Side-chain edits in a minibinder against a YokE-like PH domain

Target, a YokE-like PH domain-containing protein from Paenibacillaceae: MLFIHKKLIRKLTTPYIEANTQICYAQSQSFASYSSKTILLLNHDKLIILFLNFFSSKVIHTLEIPVTDLQEQNYNTGSLLDALWSFQSNGQRWRFRIIKKILPLGTMQQDFLDFLQHHIIR

Starting binder, 70 residues: SREEEIRRVTIQILQLGTWLGMYARKIAAAQAMGGLSEEERRMLRESEEAFREYFAYHQSLVARLARLRN

The site is largely hydrophobic. Target loops present L2, F3, F54, F55, L80, L81 and I102, a helix adds L103 and P104, and strands supply I99 along with polar Q27, K37, D82 and R97. The binder meets this surface with two helices and their connecting loop. All structures and binding effects here are predictions, and none has been measured. Each step edits the current lead, initially the starting binder, and only improvements carry forward.

With L14K in helix 1 and A50I in helix 2, predicted affinity falls. Binder L14 grazes target L80 and L81, and A50 rests on target F3. The variant cannot be placed reliably, so a charge beside leucines and crowding at F3 are only possible explanations.

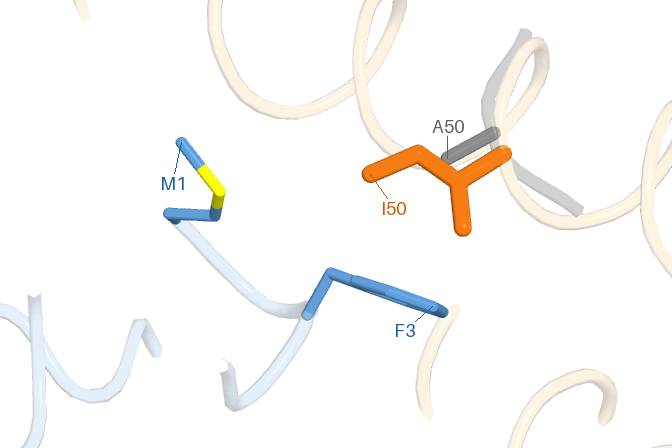
A50I, overlaid on the earlier design's pose, with the old side chain gray, the new one orange and target M1 and F3 blue. Only one of the repeated predictions is pictured each time, with dashes for its possible hydrogen bonds; a bond that most other predictions lack is treated as absent in the text.

M22S in helix 1 with L36W in the loop is predicted to be harmful. Serine removes most of a side chain that lies against target Q27 and I99, while tryptophan adds bulk beside target F55. Either could matter, and the variant's binding mode is uncertain.

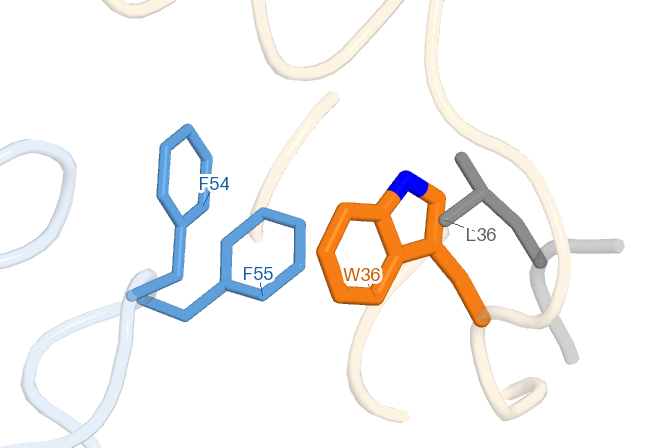
L36W beside target F54 and F55.

The next step is T18Y in helix 1, and predicted affinity rises sharply. Threonine hardly reaches target L81, R97 and I99. Tyrosine lies against target L81, D82 and I99 and hydrogen-bonds to D82 and R97. A ring tipped with a hydroxyl seems well matched to this partly greasy, partly charged patch. This becomes the current lead.

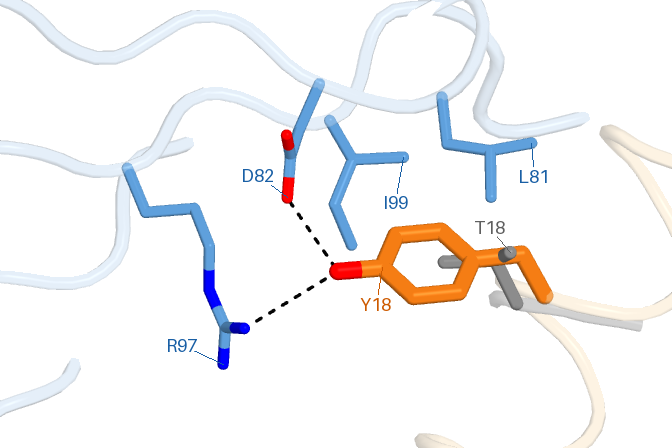
T18Y among target L81, D82, R97 and I99.

K26W in helix 1 with E40W in helix 2 is expected to reduce affinity greatly. Binder K26 skims target M1, L2 and F54, and E40 leans on target F55. No dependable complex emerges, perhaps because one or both tryptophans lack room.

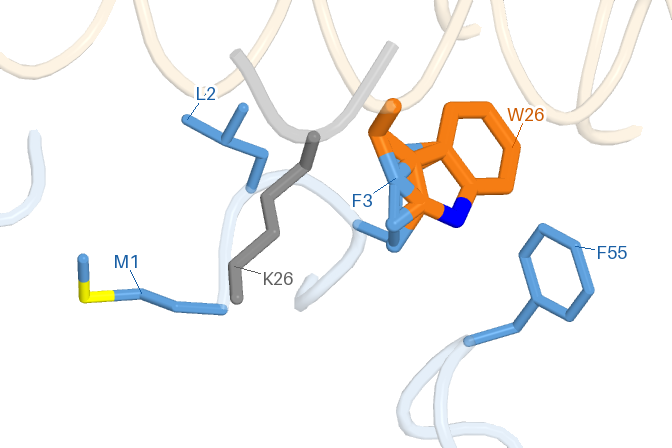
K26W near target M1, L2, F3 and F55.

Predicted affinity falls with W19F and Y23M, both in helix 1. Binder position 19 keeps target I102 and P104 but loses L103, and position 23 keeps target F3 but loses L2. The smaller pair probably covers this hydrophobic surface less well.

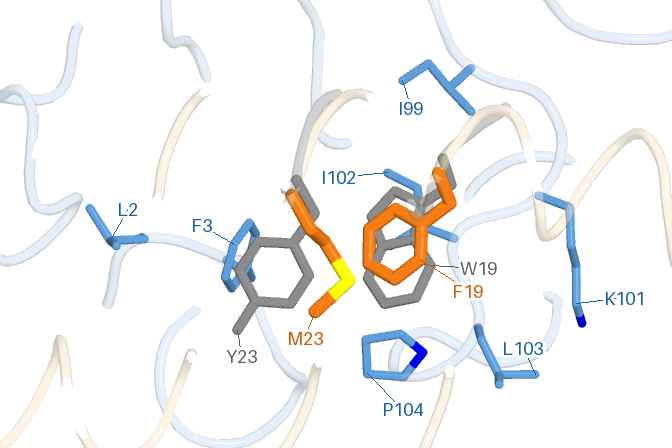
W19F and Y23M with target L2, F3, I99 and K101 through P104.

M22F and K26D, on successive turns of helix 1, are expected to enhance affinity. Phenylalanine retains target I99 and adds M1 and Q27. Aspartate forms a salt bridge with target K37, hydrogen-bonds to the M1 backbone and contacts L2 and F54. The starting lysine sits near K37, so reversing the charge makes chemical sense, although neither edit is tested alone. Both join T18Y in the current lead.

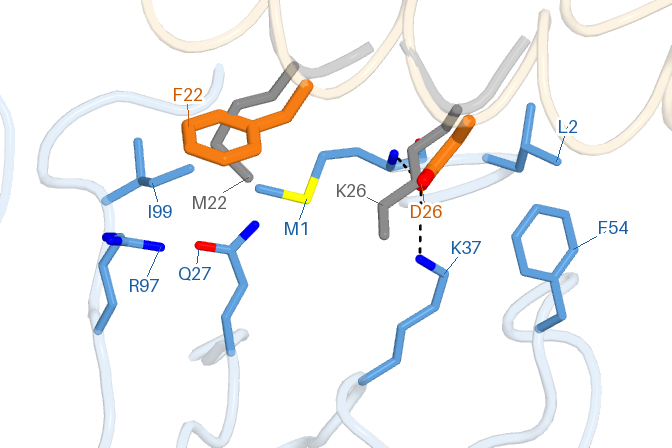
K26D and M22F with target M1, L2, Q27, K37, F54, R97 and I99.

Combining Q15S and W19N in helix 1 is predicted to be harmful. Serine loses the glutamine's hydrogen bond to the target L80 backbone and only brushes K101. Asparagine bonds to the target K101 backbone, but that is probably poor compensation for the tryptophan's contacts with target M1, I102, L103 and P104.

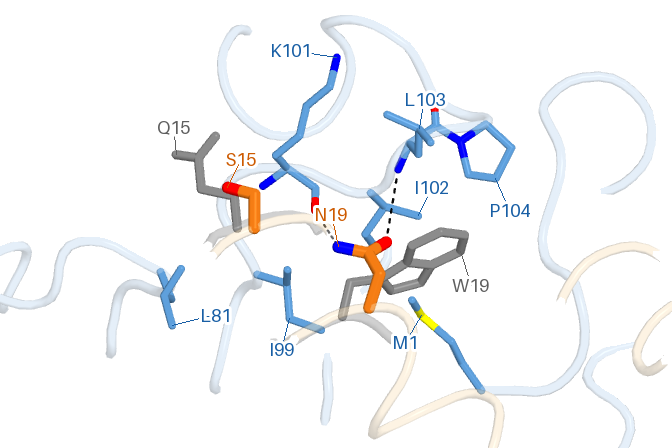
W19N and Q15S with target M1, L81, I99 and K101 through P104.

This step takes Y23M, I27W and A30V in helix 1 with L36W in the loop, and predicted affinity falls. Binder M23 and W27 both engage target L2, position 30 switches from target F55 to F54, and W36 stays on F55. The contacts do not explain the loss.

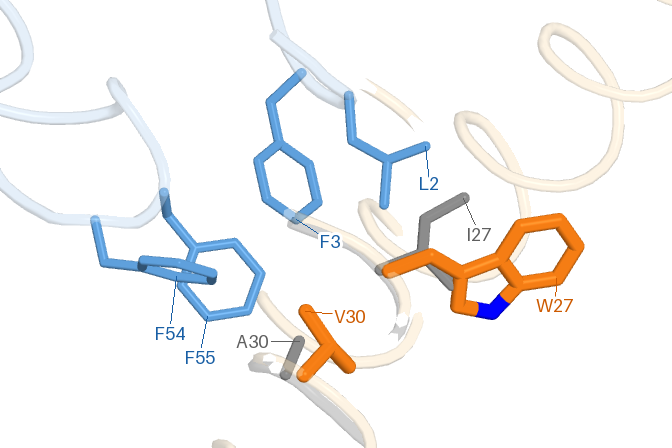
A30V and I27W with target L2, F3, F54 and F55.

Predicted affinity falls steeply when Y18L is combined with E40F, L44F and Y54M in helix 2. Leucine cannot make the tyrosine's hydrogen bond to target D82. The other edits put rings near target F55 and F3 and remove one from target L103 and P104. Without a trustworthy bound structure, the cause stays open.

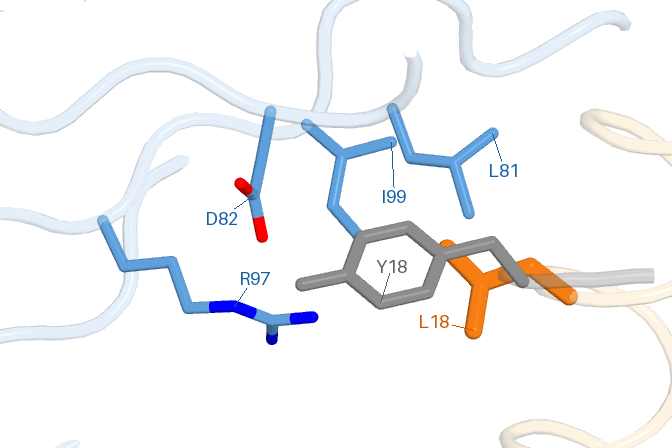
Y18L among target L81, D82, R97 and I99.

A29I in helix 1 with M43L in helix 2 is predicted to be harmless. Isoleucine meets target F54 as alanine does, and leucine keeps target F3 and F55 while giving up S57. That last contact seems dispensable here, but with no gain the current lead stands.

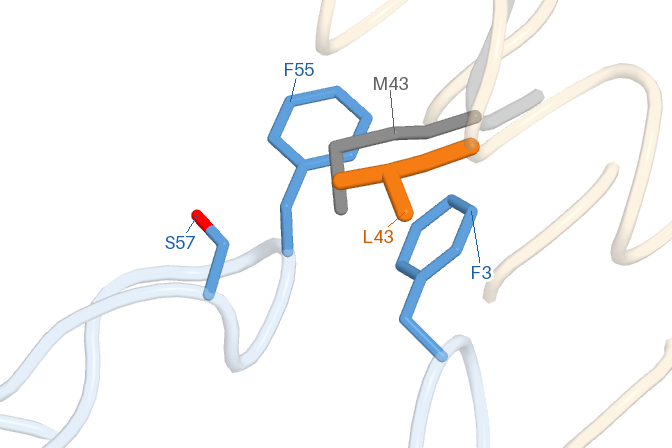
M43L beside target F3, F55 and S57.

L36V in the loop with S47T in helix 2 is expected to reduce affinity. Valine still touches target F55, and threonine sits more closely than serine against target L2 and F3, bonding to the L2 backbone. However, binder A30 and M43 both lose target F55, which may outweigh the gains.

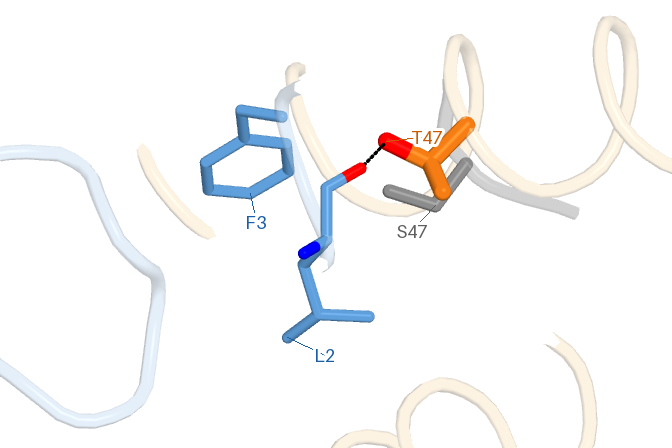
S47T beside target L2 and F3.

A29I alone leaves predicted affinity about the same. Either side chain contacts target F54, and binder M33 now reaches target F55. The extra bulk appears to be accommodated without benefit, and the current lead is unchanged.

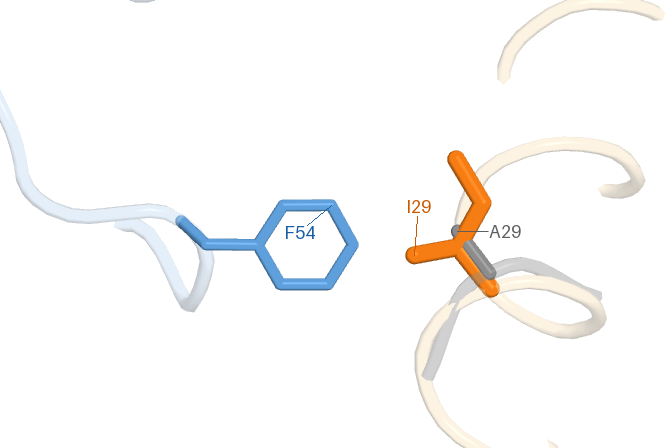
A29I beside target F54.

Pairing Q15S with S47M is predicted to be very harmful. Position 15 again loses its bond to the target L80 backbone. Methionine reaches target L2, F3 and F55, where serine only skims the first two, but may be too large for the space. The contacts alone do not account for so large a drop.

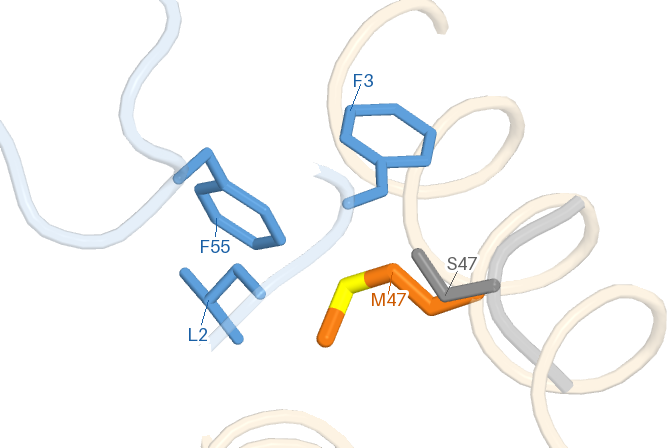
S47M with target L2, F3 and F55.

W19L, F22Y and Y23V in helix 1, with V62L in helix 2, make little difference to predicted affinity. Binder L19 keeps target M1 and I102 but loses L103 and P104, while Y22 retains target Q27 and I99. Binder V23 trades target M1 for F3, possibly compensating, and position 62 stays off the interface. None is retained at this step.

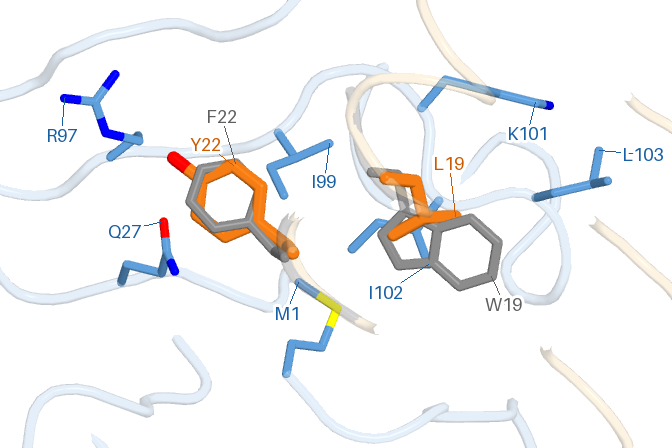
W19L and F22Y with target M1, Q27, R97, I99 and K101 through L103.

With just W19L and Y23V, predicted affinity again holds level. Leucine keeps only target I102, and valine meets target F3. Tryptophan therefore seems replaceable in this pairing, and since W19F with Y23M fares worse against its own lead, size alone cannot explain these positions.

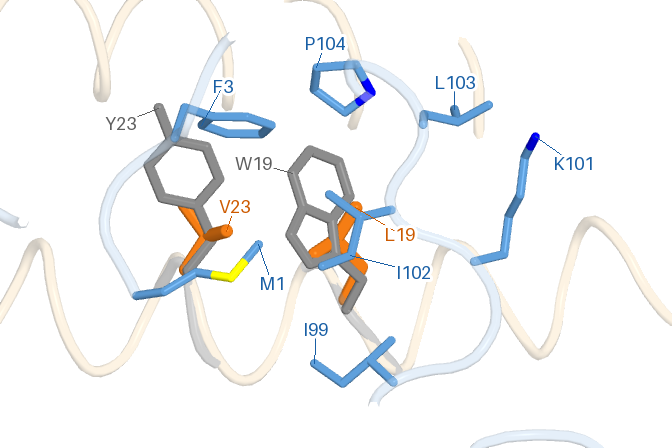
W19L and Y23V with target M1, F3, I99 and K101 through P104.

The binder edit Y54F in helix 2 is predicted to be neutral. Both rings lie against target L103 and P104, suggesting that the hydroxyl contributes little. The current lead keeps its tyrosine.

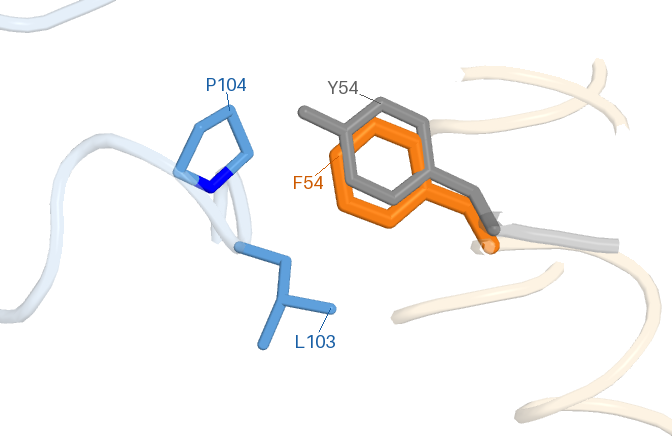
Y54F beside target L103 and P104.

F22H, Y23V and A29I in helix 1, with N70Q at the C terminus, are predicted to be helpful. Histidine keeps target I99 and hydrogen-bonds to target Q27, which phenylalanine merely touches. Binder I29 stays on target F54, and neither V23 nor Q70 makes a lasting contact. Target F3 gains binder W19 as a neighbour and a backbone hydrogen bond with binder S47. Since A29I and Y23V appear in neutral variants, histidine is a plausible contributor, but it is never isolated. All four edits enter the current lead.

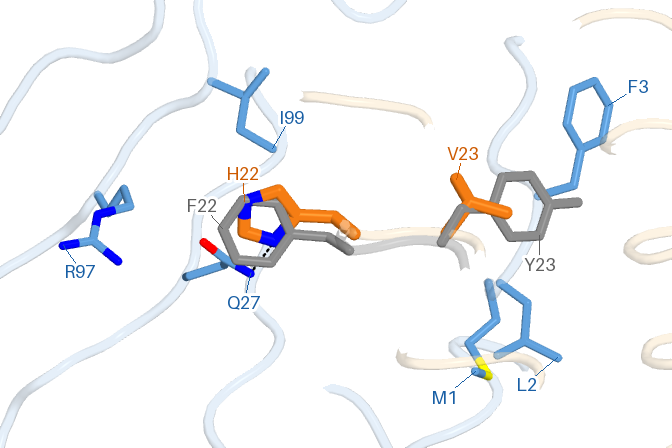
F22H and Y23V with target M1, L2, F3, Q27, R97 and I99.

With Y18V, predicted affinity falls. Valine keeps target L81 but loses I99 and D82, including the hydrogen bond. This single edit supports the idea that position 18 needs the tyrosine's reach, and perhaps its hydroxyl.

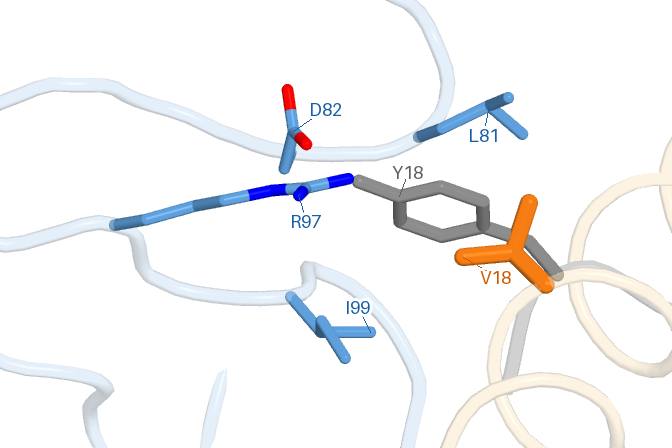
Y18V among target L81, D82, R97 and I99.

I29F together with S47Y is expected to reduce affinity. Position 29 remains on target F54. Tyrosine lies against target L2 and F3 but forfeits the serine's hydrogen bond to the F3 backbone, a possible cost that cannot be separated from the effect of I29F.

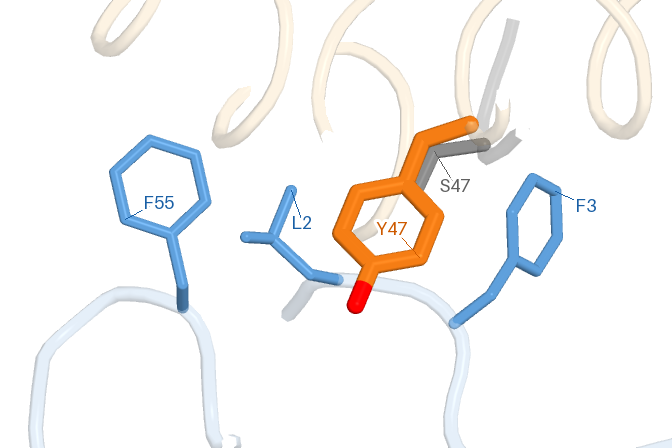
S47Y with target L2, F3 and F55.

The best design of the series carries T18Y, M22H, Y23V, K26D, A29I and N70Q, and its predicted affinity is far above that of the start. Its sequence is: SREEEIRRVTIQILQLGYWLGHVARDIAIAQAMGGLSEEERRMLRESEEAFREYFAYHQSLVARLARLRQ

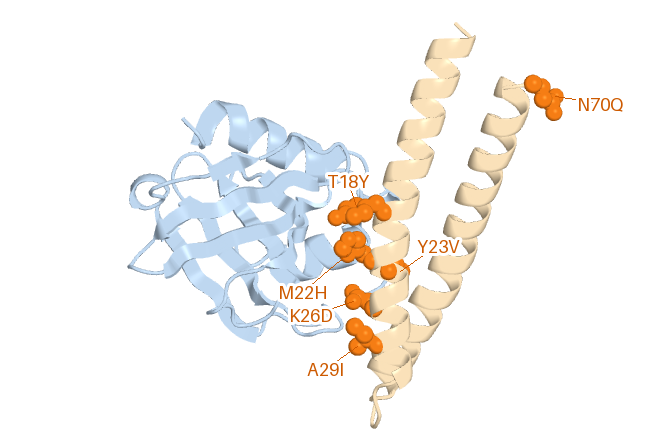
The final complex, with the target pale blue, the binder pale orange and side chains that differ from the start as orange spheres.

Against this target, the predictions favor a hydrophobic binder face with well-placed polar groups along helix 1. The clearest preference is tyrosine at binder position 18, spanning target L81 and I99 and bonding to D82. With support only from combined edits, they also favor glutamine at 15 for the target L80 backbone, histidine at 22 for target Q27, and aspartate at 26 opposite target K37.

Around these, the favored pattern has a hydrophobic residue at binder position 19 against target I102, either tryptophan or leucine paired with V23, and either tyrosine or phenylalanine at 54 against target L103 and P104. Binder positions 29, 30, 33, 36, 40 and 43 cover target F54 and F55, with some freedom at 29 and 43, while small residues at 47 and 50 sit by target L2 and F3.

The predictions argue against shortening binder Y18 and, less certainly, against serine at 15 or 22, asparagine at 19, methionine at 23, anything larger than serine at 47, and bulky aromatics at 26, 36 or 40. Even on this greasy surface, adding hydrophobic bulk often fails to raise predicted affinity.